Questions on a Nanobody Facing the HNH Endonuclease of Turneriella parva

Target, HNH endonuclease (possibly one domain of it): MFYSLMGSGDSYKFTAKDFYTLLDKQQYRCRLSGRELTPENTDGEHILPLELGGQHQPENICLVVRDVARLKRHLTEQAVVELCYDILKNRGLEFDFNVSKVS
Binder, the starting nanobody: QVQLQESGGGLVQAGGSLRLSCAASGRTDSIEEMGWFRQAPGKEREFVAAIDVDDGITNYADSVKGRFTISRDNAKNTVYLQMNSLKPEDTAVYYCAAFIESGGRFFRPYWGQGTQVTVSS

The site on the target combines a greasy patch, with F14, A16, F19 and Y20 at its heart, and charged residues around it: K13, K17 and R66 are positive, D43 and E51 negative. The starting nanobody meets it with all three of its binding loops (CDR1, CDR2 and CDR3) and part of its framework. In CDR1, E33 sits against target T15 and A16; in CDR3, F99, F107 and P109 cover greasy residues, while R105 and R108 pair with target acids. Residues are numbered sequentially along each chain, not by an antibody scheme.

No binding was measured: the structures and the effects described here are all output from a structure prediction model. Each variant is compared with the parent sequence, meaning the best design so far.

I'm tempted to drop E33M, a change in CDR1, from the panel. Would that mean missing a better binder?
Prediction: No, drop it; binding declines sharply. In the parent sequence, the E33 side chain hydrogen-bonds to the backbone of target A16 and rests against T15 and A16. The model finds no reliable placement for M33, so its new contacts can't be read. A likely reason for the decline is that methionine, uncharged and greasy, can't replace glutamate's hydrogen bond. E33 stays.

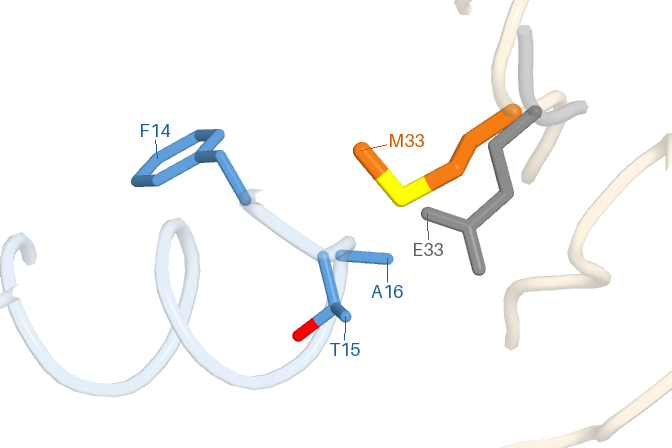
Close-up of E33M, with the old side chain in gray, the new one in orange and target residues F14, T15 and A16 in blue. Each close-up shows one of several predicted models, with close polar atoms joined by dashes; the text goes by what most predictions agree on, which may be fewer bonds.

I'm deciding whether to order the R105H variant, changed in CDR3. Does it bind the target better or worse than the parent sequence?
Prediction: Better; binding improves. R105 forms a salt bridge with target E51. H105 gives that up, but hydrogen-bonds to target D43 and E45 and packs against D43 and A69. Nearby, the binder's F106 gains contact with target H46, and the backbone of P109 gains a hydrogen bond to R66. The wider set of contacts may outweigh the lost charge pair. H105 joins the parent sequence.

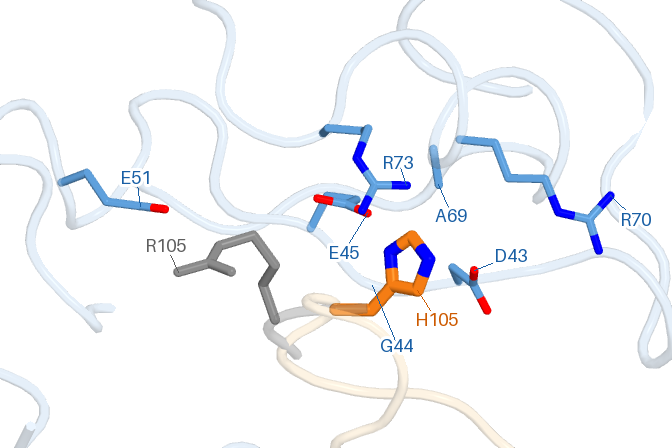
Close-up of R105H with target residues D43, G44, E45, E51, A69, R70 and R73.

I'd welcome your opinion on whether F99L, F106P and R108L, all in CDR3, push the binder's affinity up or down together.
Prediction: Down, and by a lot. Before the changes, F99 packs on target A16 and F19, F106 covers F14, G44, E45, H46, H56 and I61, and R108 pairs with D43 while lying close to the like-charged R66. Afterwards the model can't place the complex with confidence. Two aromatic rings and a positive charge are gone, a plausible reason for the drop, but the three changes can't be told apart. The parent sequence is kept.

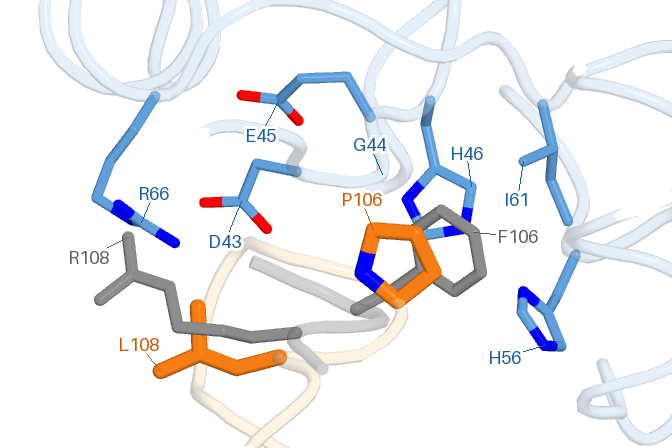
Close-up of F106P and R108L with target residues D43, G44, E45, H46, H56, I61 and R66.

Is this a worse binder than the parent sequence after E32I in CDR1, A50W in CDR2, and F106Q and R108H in CDR3?
Prediction: Yes, it binds much worse. In the parent sequence E32 and A50 make only slight contact, with target K13 and A16 respectively. F106 and R108 do far more, the first across the greasy patch and the second against D43. Swapping F106 for polar glutamine may cost greasy contact, but the new pose is too uncertain to check, and no single change can be blamed. None is carried forward.

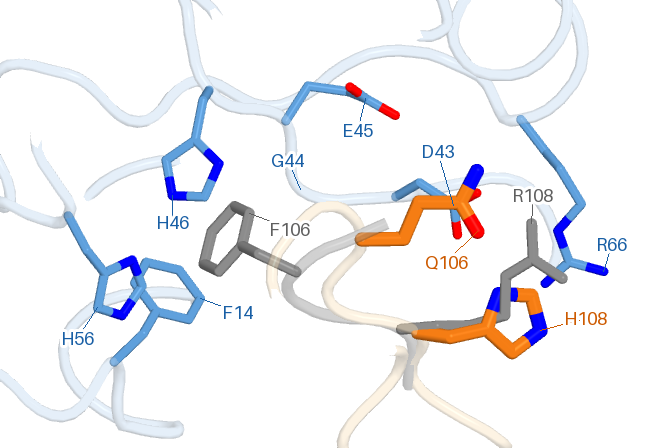
Close-up of F106Q and R108H with target residues F14, D43, G44, E45, H46, H56 and R66.

If E32L in CDR1 were made along with F106T and F107I in CDR3, would binding to the target suffer?
Prediction: Yes, binding would suffer. This time the pose can be read. L32 just grazes target F2. T106 packs on D43 and hydrogen-bonds to E45, but loses F106's broad cover over F14, H46, H56 and I61. I107 keeps the backbone pairing with G44 and touches F14 and I61, but no longer T15 or F19. H105 also loses its hydrogen bond to E45 and its contact with A69. The net loss of greasy contact may explain the result, though the changes came as a set. The parent sequence stands.

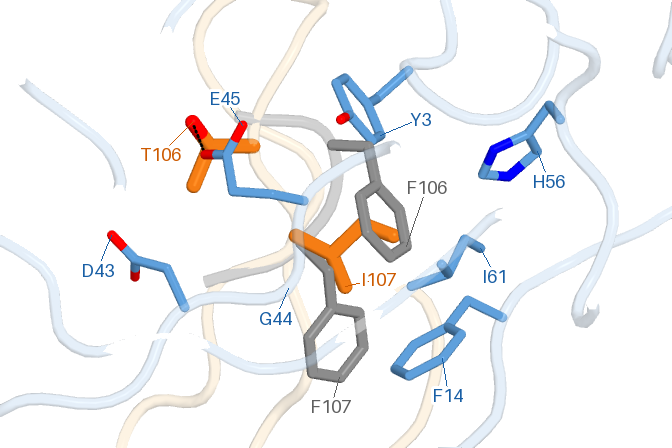
Close-up of F106T and F107I with target residues Y3, F14, D43, G44, E45, H56 and I61.

Would the variant with E33S in CDR1 and F106V, F107Y and P109I in CDR3 be a stronger or a weaker candidate for binding the target?
Prediction: Weaker, it seems, and by a wide margin. The parent's E33 holds the backbone of target A16, F106 and F107 cover the greasy patch, and P109 packs on F19 while its backbone hydrogen-bonds to R66. Serine is shorter and uncharged, and valine is smaller than phenylalanine, so lost reach is one possible reason. The new contacts can't be trusted, and the blame can't be divided. The parent sequence remains.

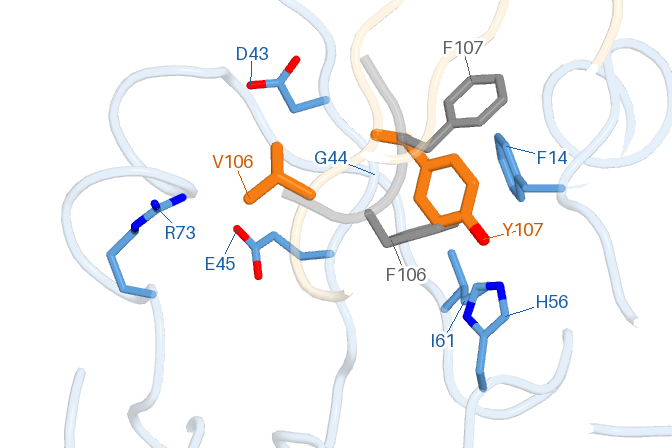
Close-up of F106V and F107Y with target residues F14, D43, G44, E45, H56, I61 and R73.

I'm tempted to drop F107Y, taken alone, from the panel. Would that mean missing a better binder?
Prediction: No, it binds about the same. Y107 keeps its packing on target F14 and its backbone pairing with G44. It loses contact with T15 and F19, but its side chain now hydrogen-bonds to the backbone of F14 and A16. These gains and losses may roughly cancel, since tyrosine keeps the aromatic ring and adds a polar group. F107 stays in the parent sequence.

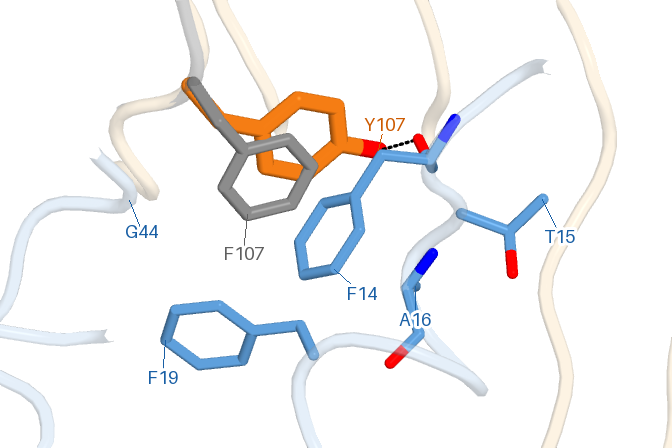
Close-up of F107Y with target residues F14, T15, A16, F19 and G44.

I'm deciding whether to order the R108I variant, changed near the end of CDR3. Does it bind better or worse than the parent sequence?
Prediction: Worse; binding drops. R108 forms a salt bridge with target D43, despite sitting near the like-charged R66. I108 makes no lasting contact. H105 also loses A69, and P109 loses both its packing on F19 and its backbone hydrogen bond to R66. Isoleucine has no charge to offer D43, which probably contributes. R108 is retained.

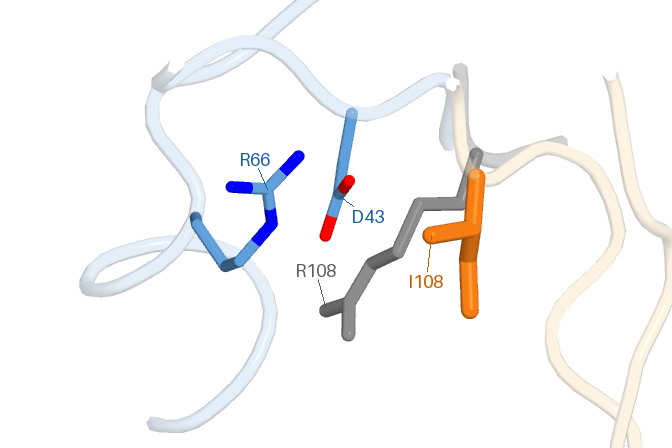
Close-up of R108I with target residues D43 and R66.

I'd welcome your opinion on whether E33D in CDR1, with F99W and E101N in CDR3, pushes the binder's affinity up or down.
Prediction: Down, steeply. E33 and F99 both contact target A16 in the parent sequence, while E101 has no steady partner. Aspartate keeps the negative charge of E33 but is shorter, and tryptophan is bulkier than F99, so either fit may suffer. With no confident new pose, that remains a guess. The parent sequence is unchanged.

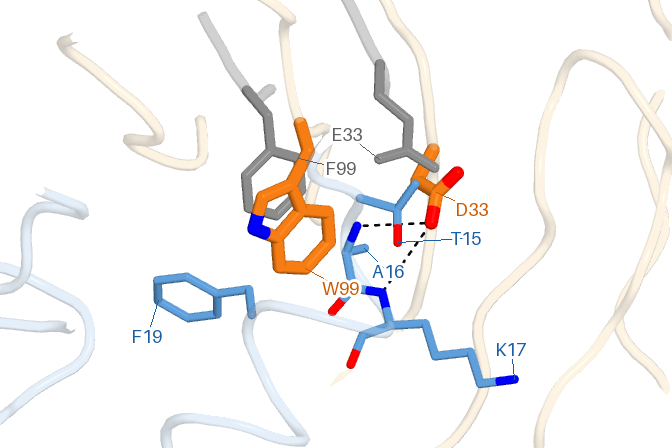
Close-up of E33D and F99W with target residues T15, A16, K17 and F19.

Is this a worse binder than the parent sequence after E101W, F106T and F107Y, all in CDR3?
Prediction: No, it binds much better. E101 was idle; W101 packs on target F14, H46, H56 and I61, all previously covered by F106. T106 turns to D43 and E45, hydrogen-bonding to the latter. Y107 keeps F14, F19 and the backbone pairing with G44. The binder's Y60 backbone also gains a hydrogen bond to K17, and H105 reaches H74, though H105 loses E45 and A69 and P109 loses its bond to R66. A large aromatic side chain taking over the greasy patch is a likely reason, but the three changes share the credit. All three enter the parent sequence.

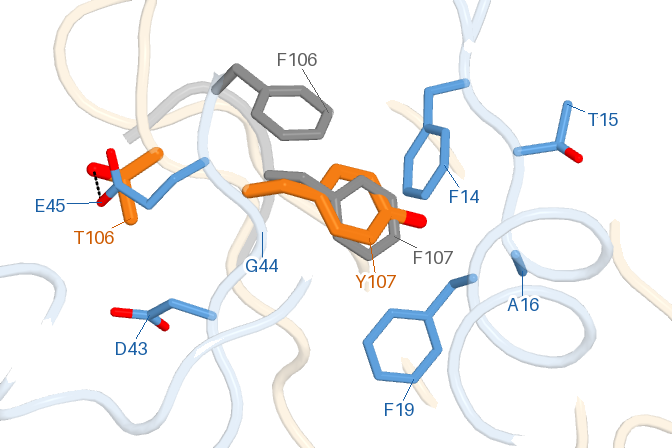
Close-up of F106T and F107Y with target residues F14, T15, A16, F19, D43, G44 and E45.

If R108I were made in this new parent sequence, would binding to the target suffer?
Prediction: Yes, binding would suffer. R108 still pairs with target D43, and I108 only grazes it. The binder's E44 is no longer close to the like-charged target E36, which should if anything help, so the lost salt bridge is the likelier cause. R108 is kept.

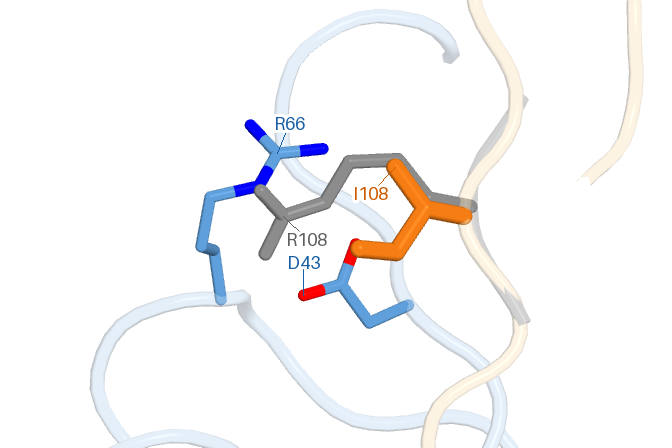
Close-up of R108I in the updated design, with target residues D43 and R66.

Would the W101L variant be a stronger or a weaker candidate for binding the target?
Prediction: Weaker, it seems. W101 lies over target F14, H46, H56 and I61, whereas L101 makes no steady contact. Y107 gains a side-chain hydrogen bond to the backbone of F14, apparently too little to compensate. Leucine is greasy too, but smaller and without an aromatic ring, which may be why it falls short. W101 stays.

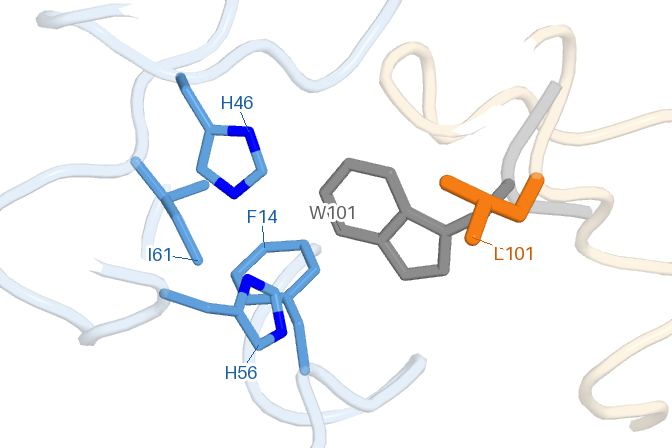
Close-up of W101L with target residues F14, H46, H56 and I61.

I'm tempted to drop the variant with E32I in CDR1, A50G and D52M in CDR2, and R108I in CDR3. Would that mean missing a better binder?
Prediction: Yes, keep it; it binds better. E32 had no steady contact, and I32 packs on target Y3. M52 rests on K13 where D52 had a salt bridge, while the binder's D54 picks up a salt bridge with that same lysine. G50 makes no steady contact. I108 merely grazes D43, as before. R108I lowered predicted binding whenever it was made alone, so the other changes may offset its cost; which of them does so is unresolved. All four are carried forward.

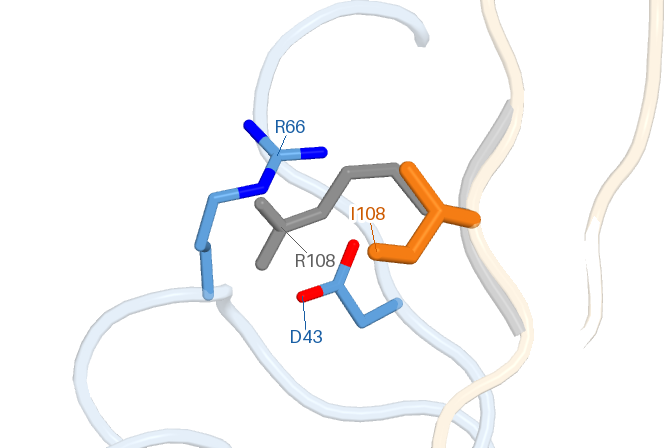
Close-up of R108I, from the variant with four changes, with target residues D43 and R66.

I'm deciding whether to order W101L again, now in the updated parent sequence. Does it bind better or worse?
Prediction: Worse; binding drops heavily. Here W101 also reaches target F2, besides F14, H46, H56 and I61, and L101 again holds none of them. Y107 turns to H56, gaining a hydrogen bond and packing, but it loses F19, as does the binder's F37. Losing the large aromatic surface is the likely reason. W101 is retained.

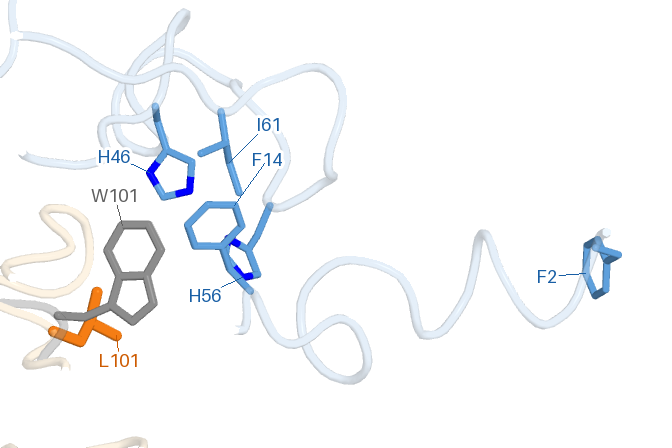
Close-up of W101L in the updated design, with target residues F2, F14, H46, H56 and I61.

I'd welcome your opinion on whether D54S in CDR2, with W101L, G103D and H105R in CDR3, pushes the binder's affinity up or down.
Prediction: Down, by a large amount. S54 keeps only a hydrogen bond to target K13 in place of a salt bridge. D103 gains a salt bridge with R73, and R105 one with E51, though R105 also sits near the like-charged R73. L101 is again without steady contact. As W101L is costly by itself, it probably accounts for much of the loss; the others can't be judged from this set. The parent sequence stays.

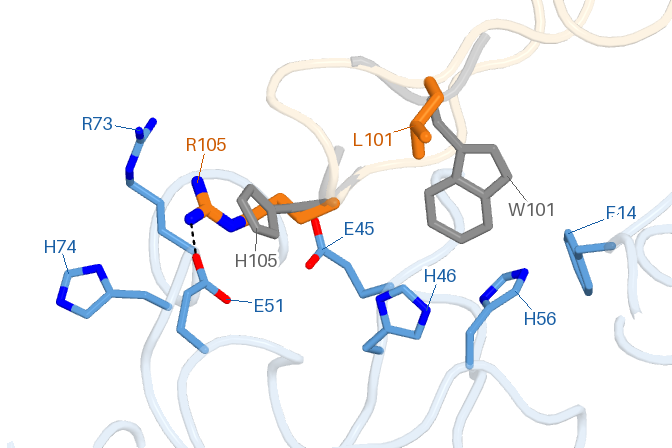
Close-up of W101L and H105R with target residues F14, E45, H46, E51, H56, R73 and H74.

Is this a worse binder than the parent sequence after S30G in CDR1 and Y107E, I108L and P109R in CDR3?
Prediction: Yes, it binds far worse. S30 and I108 barely contribute, making slight contact with target M1 and D43. Y107 packs on F14, F19 and G44, and P109 on F19. Putting charged side chains at 107 and 109, against greasy residues, is a plausible cause, but the new pose is too uncertain to confirm it. None of the four is adopted.

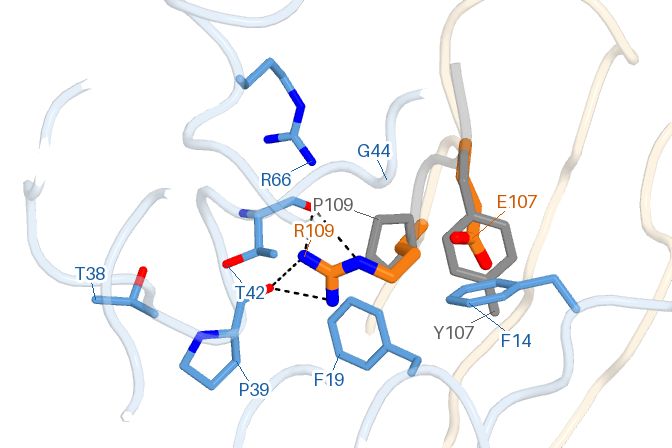
Close-up of Y107E and P109R with target residues F14, F19, T38, P39, T42, G44 and R66.

If S30E in CDR1, D54R and D55Y in CDR2, and F99Y in CDR3 were made, would binding to the target suffer?
Prediction: Yes, binding would suffer badly. D54 and D55 both form salt bridges with target K13, F99 packs on A16, and S30 only brushes M1. R54 would bring a positive charge towards a positive lysine, and Y55 has no negative charge to offer it, so lost attraction is a reasonable inference. The model gives no dependable pose, and the changes can't be separated. The parent sequence is left as it was.

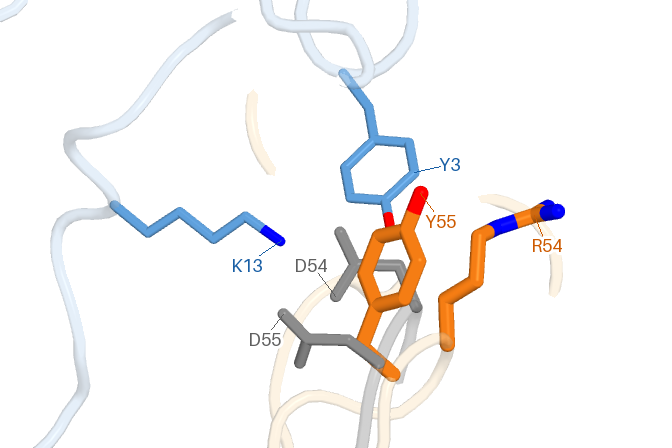
Close-up of D54R and D55Y, laid onto the earlier design's pose, with target residues Y3 and K13.

The best design overall is therefore the one that took in E32I, A50G, D52M and R108I, on top of R105H, E101W, F106T and F107Y. Its predicted binding is far better than the starting nanobody's.

Final binder: QVQLQESGGGLVQAGGSLRLSCAASGRTDSIIEMGWFRQAPGKEREFVAGIMVDDGITNYADSVKGRFTISRDNAKNTVYLQMNSLKPEDTAVYYCAAFIWSGGHTYIPYWGQGTQVTVSS

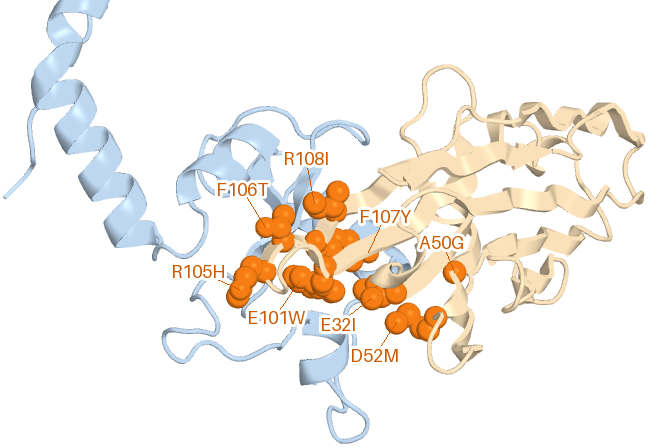
The whole final complex, with the target in pale blue, the binder in pale orange and the side chains that differ from the start as orange spheres.

What does this target want from a binder? The predictions favor a large aromatic side chain at 101, over target F2, F14, H46, H56 and I61; leucine there fails even when it is the only change. They favor glutamate at 33, holding the backbone of A16: methionine alone is costly, while serine and aspartate failed only in company. At 107 an aromatic ring suits F14 and F19, with phenylalanine and tyrosine about equal when swapped alone; isoleucine and glutamate appeared only in losing sets.

Histidine at 105 is favored over arginine in the starting design. Threonine at 106 works beside W101 and Y107, but was part of a losing set without W101. F99 and P109 are best left alone, though every change there came with others. Near K13, acids at 54 and 55 look sensible, and positive charge looks risky. At 108, arginine's pairing with D43 helps when tested singly, yet isoleucine is tolerated in the final combination, so that position remains open.